Scientist: A lone tyrosine is the only aromatic residue in this mostly helical site, on a DUF2384 domain-containing protein from Shewanella. We have that target and a nanobody, each numbered sequentially along its chain.

Target: MKNVNELDEHSLNVGLKTVLTILDKWGCASQDVAKLLLMPNYDSTRCYEAKGLSEAQIIRLSYILNIHTSLKCYFSNPDNVYGFMNMKNSNPPFYGKKPLDVLINGTEQEFEVVMNALDSLIIR

Starting nanobody: QVQLVESGGGLVQPGGSLRLSCVDSRSSFRLYDKNWYRQAPGKERELVAALTRLGGTNYADSVKGRFTISRDNAKNTVYLQMRDLKPEDTAVYYCNLGLPFLSILTPWGQGTQVTVSS

The predicted pose of the binder on its target:
Amino acid sequence: MKNVNELDEHSLNVGLKTVLTILDKWGCASQDVAKLLLMPNYDSTRCYEAKGLSEAQIIRLSYILNIHTSLKCYFSNPDNVYGFMNMKNSNPPFYGKKPLDVLINGTEQEFEVVMNALDSLIIR
Amino acid sequence: QVQLVESGGGLVQPGGSLRLSCVDSRSSFRLYDKNWYRQAPGKERELVAALTRLGGTNYADSVKGRFTISRDNAKNTVYLQMRDLKPEDTAVYYCNLGLPFLSILTPWGQGTQVTVSS
């Protein structure tokens, strides 16, 4: 019989591994992943567990999962689902930057801005 | 300790209306799904209304058409507008926020009592 904490840890571990896969497919280098997930010593060759992640790191995982979900809802072509974040985008709020660079160089606020932008493509 | 504060409950007559509020001080409020639950005497806690961050809603059959969940992201507030209240709506009402992909829910607050009596 699993308690609530064990279920949360399993889901967090699945979420972490899923996010790392998503970031790899977006084309992130290790230093980009380190910034995006607040993991300053990130090394793609090491295994990471979700246990011990800070609230801020967990929030970063959630933003990336929501962004990816919105991309999957909006695009049918996998090249666009995974490529969108690494393509220069002239529309607000990107103004010619890559959405990925807005996240990498930003704070949690930039994650929310990007998530809102993608949400507006889906919600009418 | 608890960051969610429910308010707006009270004593009303059948047919009356109340609006419940739930305030969360966290900056990432918009990221969460929003939920209202209730627990009547002698019953288990039940989901009453849910609002996904993308705006999808779901209601318990017993409250459809009478209750409306909404949010104000600028005020970090979730609302439950209750109309045409009935004695069977008498319960303690709780709000809860969730990160659905990660199966994380906020701790329960103290709730707000709604009493509908003639």
């Amino acid at each position: 019989m699993k308690n609530v904490n064990e279920l949360d840890e399993h889901s967090l571990n699945v979420g972490l591994k899923t996010v790392l896969t998503i970031l790899d497919k977006w084309g992130c280098a290790s230093q980009d992943v380190a910034k995006l997930l607040l993991m300053p010593n990130y090394d793609s060759t090491r295994c990471y567990e979700a246990k011990g992640l800070s609230e801020a790191q967990i929030i970063r995982l959630s933003y990336i999962l929501n962004i990816h979900t919105s991309l999957k809802c909006y695009f049918s072509n996998p090249d666009n689902v995974y490529g969108f974040m690494n393509m220069k985008n002239s529309n607000p709020p990107f103004y010619g930057k890559k959405p990925l660079d807005v996240l990498i160089n930003g704070t949690e606020q930039e994650f929310e801005v990007v998530m809102n932008a993608l949400d507006s493509l889906i919600i009418r | 300790q608890v960051q969610l504060v429910e308010s707006g409950g009270g004593l009303v007559q059948p047919g009356g209306s109340l609006r419940l509020s739930c305030v969360d001080s966290r900056s990432s409020f918009r990221l969460y799904d929003k939920n209202w639950y209730r627990q009547a005497p002698g019953k288990e806690r039940e989901l009453v209304a849910a609002l996904t961050r993308l705006g999808g809603t779901n209601y318990a059959d017993s409250v459809k058409g009478r209750f409306t969940i909404s949010r104000d992201n600028a005020k970090n507030t979730v609302y439950l507008q209750m109309r045409d209240l009935k004695p069977e709506d008498t319960a303690v009402y709780y709000c809860n926020l969730g990160l659905p992909f990660l199966s994380i829910l906020t701790p329960w607050g103290q709730g707000t009592q709604v009493t509908v009596s003639s």

Where does the nanobody sit?

Colleague: Its CDR1 lies by that tyrosine, the target's Y63, while CDR2 reaches the target's N66 and D119, and CDR3 covers its L12 and L65. All the structures and binding outcomes here come from prediction, and none is measured.

Scientist: What happens with L54I in CDR2 and L102I in CDR3?

Colleague: Predicted binding is much weaker. The binder's L54 rests against the target's D119 and I123, which isoleucine only grazes, while I102 keeps leucine's partners, the target's L12, S62 and L65. The binder's L31 also loses the target's I59. Branching nearer the backbone may fit poorly, but either mutation could be responsible.

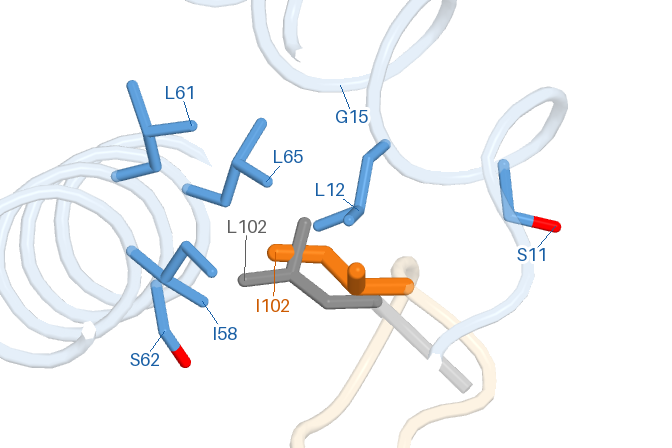
L102I near the target's L12, S62 and L65, with the old side chain gray, the new one orange and target residues blue. Throughout, dashed lines are the polar contacts of just the one model drawn; only those that persist from model to model count as bonds in the text.

Scientist: And L31T, in CDR1?

Colleague: It ranks far lower than the starting design. Leucine nestles among the target's I59, S62, Y63 and M115, and with threonine the complex cannot be placed reliably. A shorter, more polar side chain probably leaves that largely greasy patch unfilled.

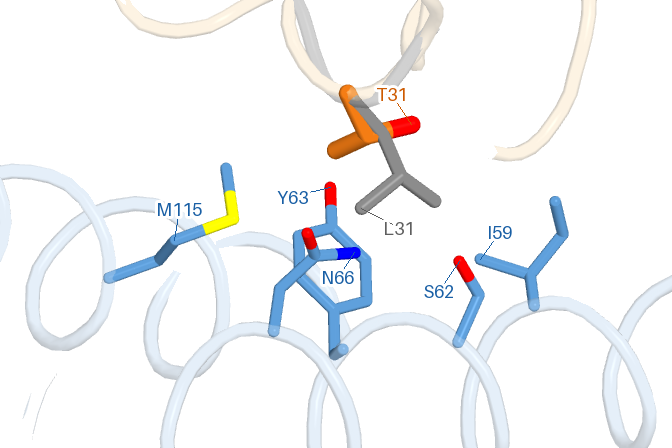
L31T laid onto the earlier pose, near the target's I59, S62, Y63 and M115.

Scientist: What about R53L, in CDR2?

Colleague: Predicted binding is sharply reduced, and again no dependable pose emerges. Arginine hydrogen-bonds to the target's N66, leans on its M115 and forms a salt bridge with its D119. Leucine can make neither polar interaction, which likely explains the loss.

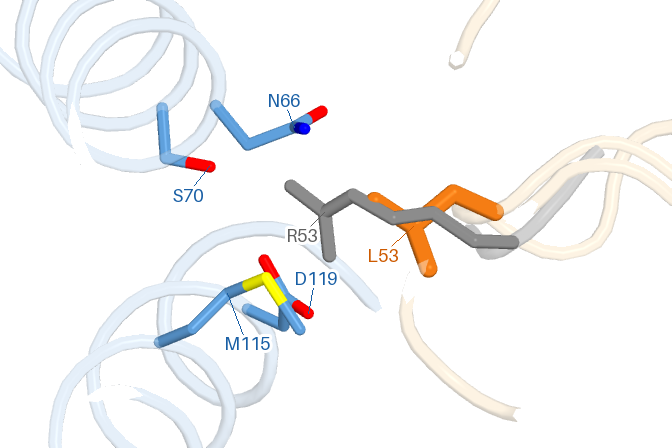
R53L laid onto the earlier pose, near the target's N66, M115 and D119.

Scientist: Suppose we pair Y32W in CDR1 with L105R in CDR3?

Colleague: That variant is expected to be a stronger binder, and it becomes the working design. Tyrosine only brushes the target's I59, whereas the larger tryptophan settles against it. Neither residue at binder position 105 holds a steady contact. The binder's S27 gains a hydrogen bond to the target's E108, though its L54 leaves the target's I123. Tryptophan's extra nonpolar surface is a plausible cause, but it is not tested alone.

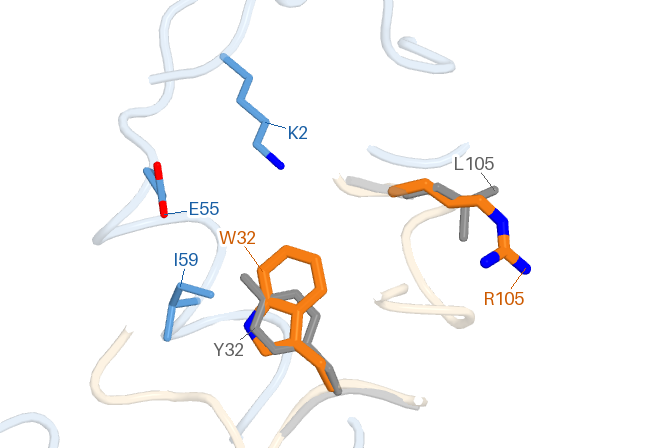
Y32W and L105R, with the target's K2, E55 and I59.

Scientist: How does R30K in CDR1 fare with R105P and T106S in CDR3?

Colleague: The combination is far inferior by the score. Lysine keeps arginine's salt bridge to the target's E112 but drops its hydrogen bond to N116. Binder positions 105 and 106 have no lasting contact before or after, though proline could reshape the loop. The binder's S27 and W32 also lose the target's E108 and I59, respectively. The blame cannot be divided.

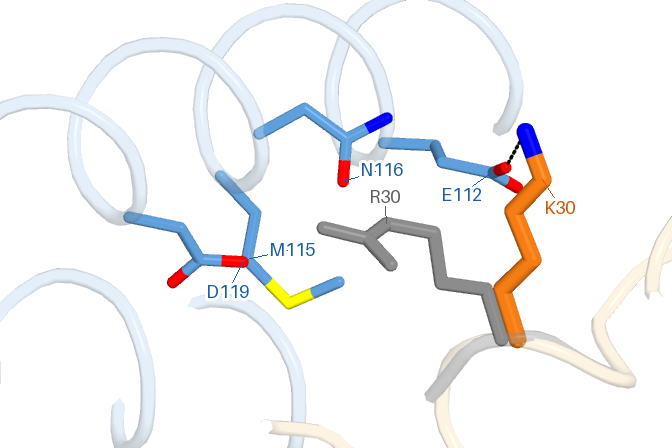
R30K beside the target's E112, M115, N116 and D119.

Scientist: What does S28N do in CDR1?

Colleague: Predicted binding is improved, so it joins the working design. Serine lies against the target's I59, while asparagine hydrogen-bonds to the target's E108, taking over from the binder's S27. The longer amide may reach that carboxylate more comfortably. The binder's W32 and I104 also pick up the target's M1.

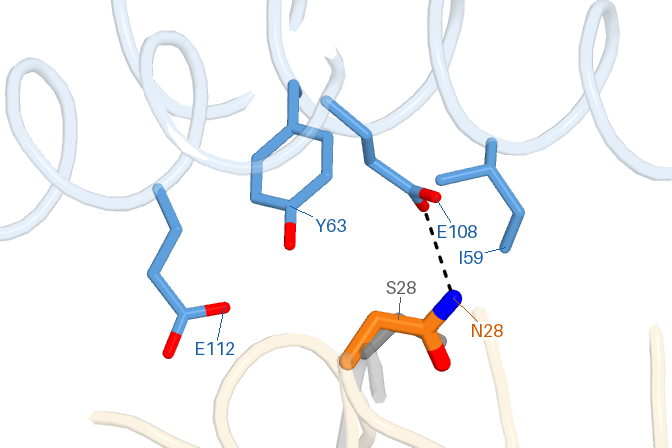
S28N among the target's I59, Y63, E108 and E112.

Scientist: And S103Y with I104T, both in CDR3?

Colleague: This pair ranks far below the working design. Serine's hydrogen bond to the target's S11 gives way to a tyrosine contact with its N5, and threonine loses isoleucine's hold on the target's M1 and L12. The nanobody shifts, and CDR1 loses contacts with the target's I59, E108 and E112. Tyrosine may be too bulky here, although the mutations are not separated.

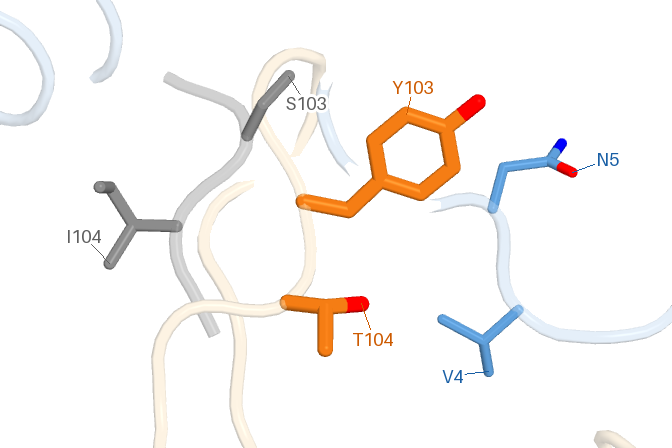
S103Y and I104T near the target's V4 and N5, with the old binder laid onto the new pose.

Scientist: What about G56R, in CDR2?

Colleague: Predicted binding is essentially unchanged. Neither glycine nor arginine touches the target consistently, so the added charge seems to find no partner. The working design keeps glycine.

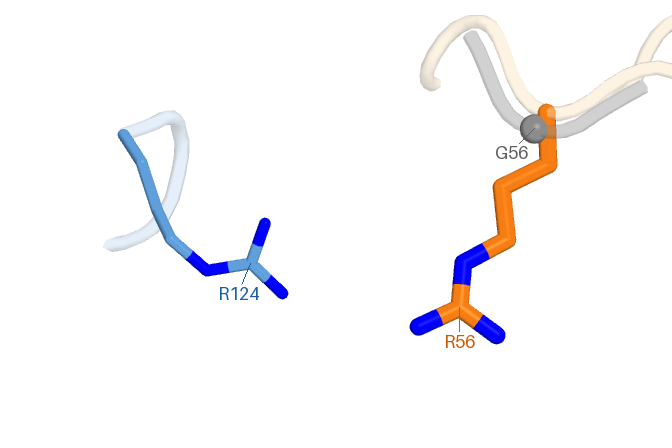
G56R with the target's R124.

Scientist: What if L31V comes with I104V?

Colleague: We would expect a much weaker binder. V31 retains the target's S62, Y63 and M115 but no longer reaches its I59. V104 keeps the target's L12 and trades M1 for L7, and the binder's R105 gains a backbone hydrogen bond to the target's E6. Valine falling short at position 31 would agree with the threonine result, though both mutations may contribute.

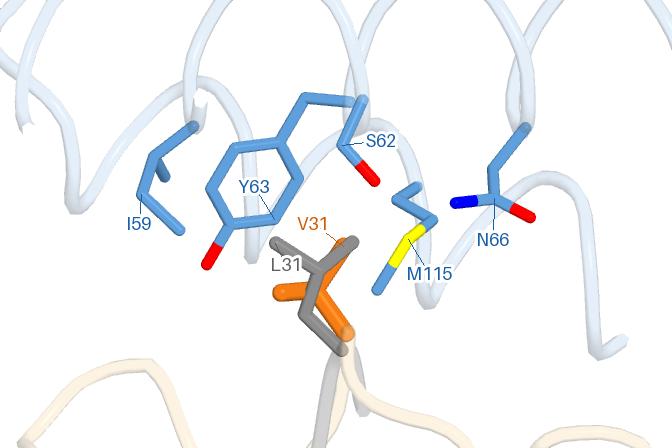
L31V near the target's I59, S62, Y63, N66 and M115.

Scientist: And L31I together with S103Y and I104T?

Colleague: That also ranks far lower. The pose moves, leaving I31 against the target's E112 and M115, away from its I59, S62 and Y63. Y103 and T104 merely skim the target's N-terminal loop. Since that pair already fares badly without L31I, this says little about isoleucine itself.

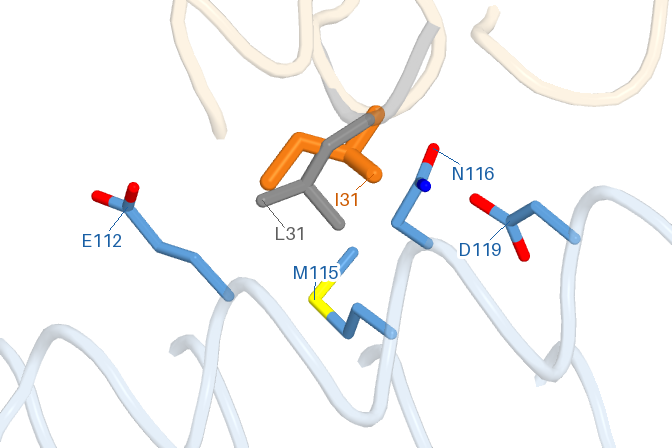
L31I near the target's E112, M115, N116 and D119, with the old binder laid onto the new pose.

Scientist: What does R30K do alone?

Colleague: It ranks about level with the working design, which keeps arginine. The salt bridge to the target's E112 is replaced by a lysine hydrogen bond to its N116, so either positive residue appears acceptable. That casts suspicion on R105P or T106S in the earlier combination, although the background now includes S28N.

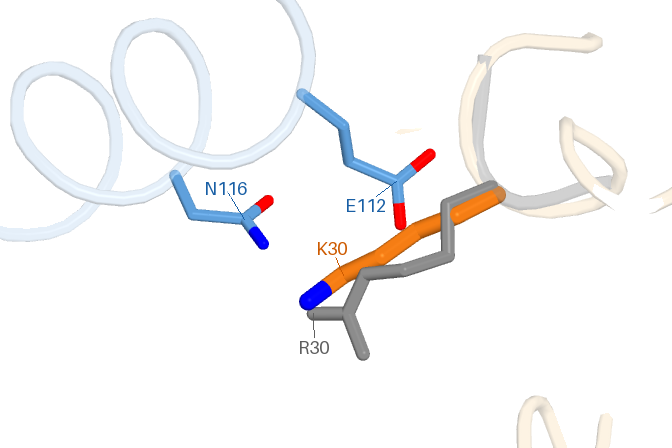
R30K beside the target's E112 and N116.

Scientist: How about S27T in CDR1, with G98L and I104T in CDR3?

Colleague: Predicted binding is stronger, and all three enter the working design. T27, like serine, only skirts the target's E108 and E112, and binder position 98 still makes no stable contact. T104 exchanges the target's M1 and L12 for N5 and L7, a more polar setting that may suit threonine. The binder's R26 gains a hydrogen bond to the target's N5, its L102 reaches the target's L61, and its S103 meets the target's D8. No one mutation earns the credit, but I104T can evidently be tolerated, making S103Y the likelier problem earlier.

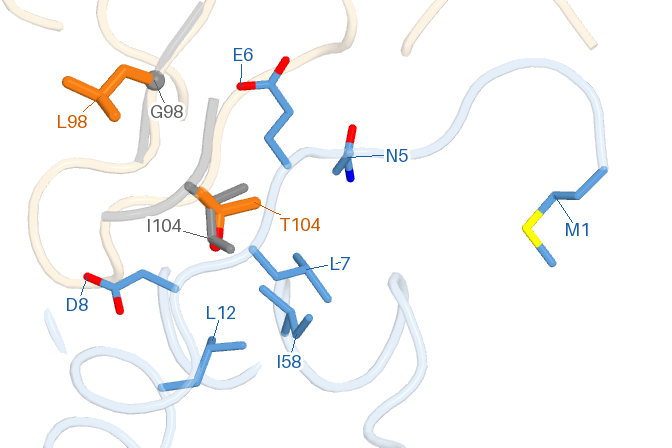
I104T and G98L, with the target's M1, N5, E6, L7, D8 and L12.

Scientist: What comes of L99Y and F101G, in CDR3?

Colleague: Predicted binding is greatly reduced. The binder's L99 sits against the target's S62, and its F101 spreads over the target's L65, N66 and T69. The variant has no trustworthy pose. Glycine removes that ring and loosens the loop, while tyrosine may crowd the helix, and either could be enough.

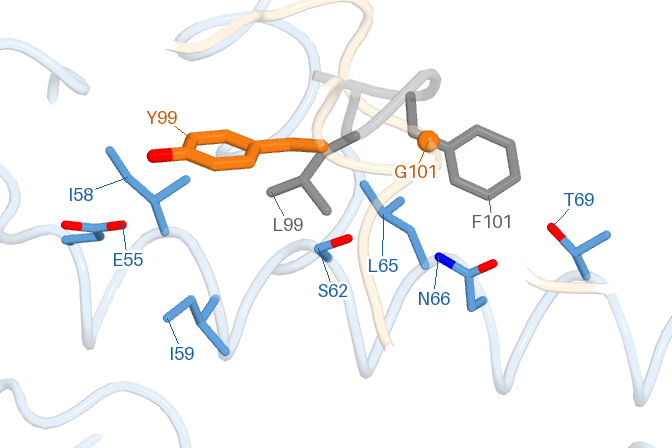
L99Y and F101G laid onto the earlier pose, near the target's S62, L65, N66 and T69.

Scientist: And N28G?

Colleague: By the score, it is markedly inferior. In the working design, asparagine touches the target's I59 and Y63 and hydrogen-bonds to its E108, while glycine makes only glancing contact. The binder's T27 takes up the bond to E108, but its R26 and T104 lose the target's N5. The side chain at position 28 seems to help seat the loop, beyond supplying a hydrogen bond.

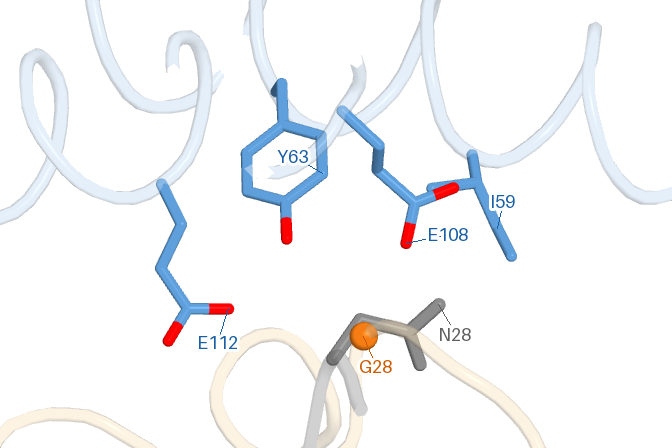
N28G near the target's I59, Y63, E108 and E112.

Scientist: What about P107V, at the end of CDR3?

Colleague: Its predicted binding is far weaker. Proline lies against the target's N3 and V4, and valine keeps neither. The binder's R26 also loses its hydrogen bond to the target's N5 and its salt bridge to E55. Proline's rigid ring may hold CDR3 in a shape that suits the target's N-terminal loop.

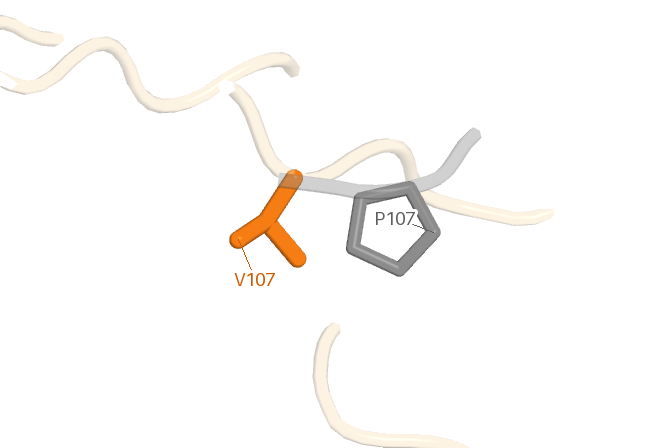
P107V, with the old binder laid onto the new pose and no target residue close enough to draw.

Scientist: And P107W at the same position?

Colleague: This variant ranks much lower too. Tryptophan finds no steady partner, the pose shifts, and the binder's R26 loses the same interactions. The binder's N28 switches from the target's E108 to E112. With both a small and a large nonpolar replacement faring poorly, proline's geometry probably matters more than greasiness.

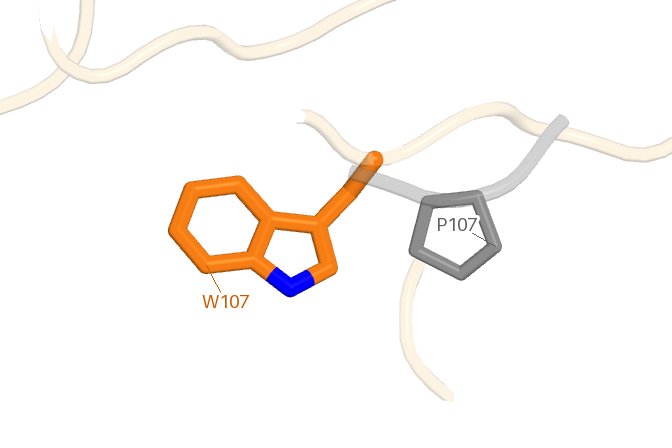
P107W, with the old binder laid onto the new pose and no target residue near enough to show.

Scientist: What happens with R30E?

Colleague: It is expected to be a far weaker binder. Arginine's salt bridge to the target's E112 gives way to negative charges side by side, and the binder's N28 and W32 lose the target's E108 and I59, respectively. Given that lysine alone is tolerated, repulsion is the likely reason.

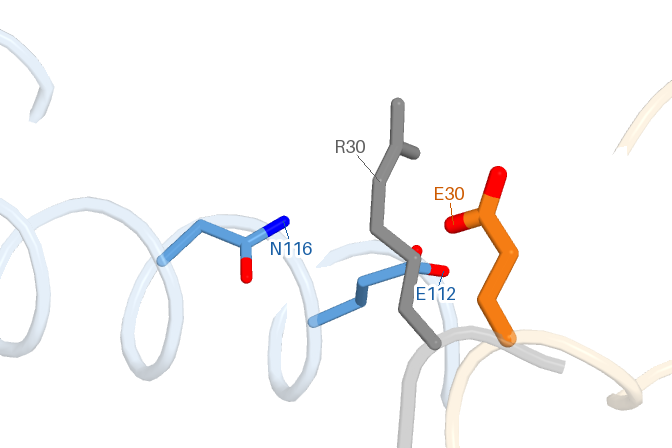
R30E beside the target's E112 and N116.

Scientist: And R53V combined with F101T and L102N?

Colleague: Predicted binding drops steeply, with no credible pose. Valine cannot replace arginine's bonds to the target's N66 and D119, and threonine lacks phenylalanine's broad face. Asparagine puts a polar group where leucine meets the target's L12, I58, L61, S62 and L65. Each is a plausible cause, and their shares are unknown.

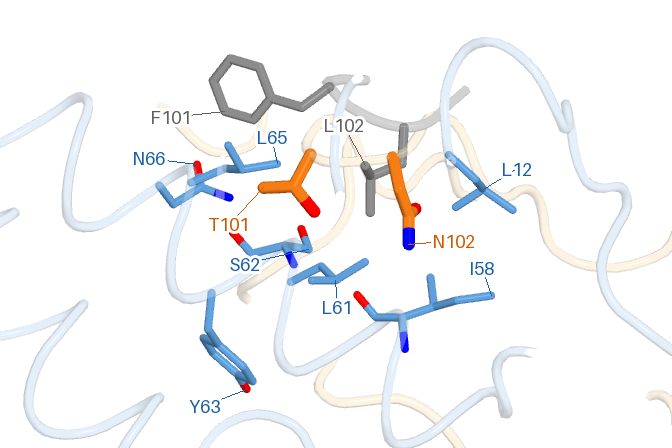
L102N and F101T laid onto the earlier pose, near the target's L12, I58, L61, S62 and L65.

Scientist: Which design comes out best overall?

Colleague: The working design carrying S27T, S28N, Y32W, G98L, I104T and L105R. It ranks far higher than the start, and its interface is predicted with confidence.

Final nanobody: QVQLVESGGGLVQPGGSLRLSCVDSRTNFRLWDKNWYRQAPGKERELVAALTRLGGTNYADSVKGRFTISRDNAKNTVYLQMRDLKPEDTAVYYCNLLLPFLSTRTPWGQGTQVTVSS

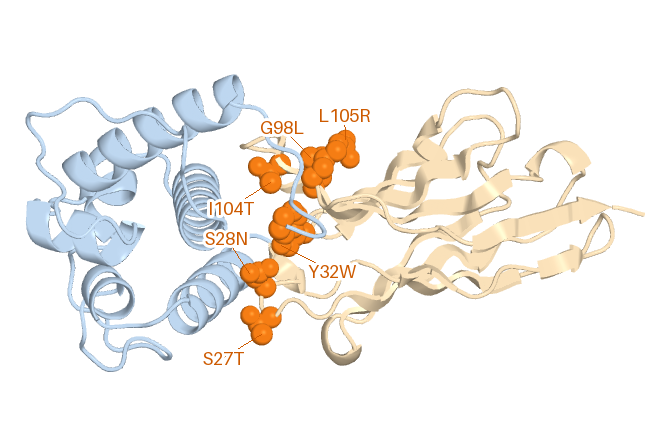
The final complex, with the target pale blue, the binder pale orange and side chains that differ from the start as orange spheres.

Scientist: So what does this target want from a binder?

Colleague: The predictions favor nonpolar side chains over its helices: leucine at binder position 31 by the target's I59, Y63 and M115, and, on the evidence of combined mutations, W32, F101 and L102 against its I59, L65 and L12, respectively. They also favor partners for its acidic residues: the binder's R53 for D119, arginine or lysine at position 30 near E112 and N116, and the binder's N28 for E108. In CDR3, they favor a small polar residue at position 103 by the target's S11, and proline at 107 by its N-terminal loop.

They argue against a shorter residue at binder position 31, a nonpolar one at 53, an acid at 30, glycine at 28, and valine or tryptophan at 107. Less certainly, they disfavor bulk at 103 and small or polar replacements at 101 and 102.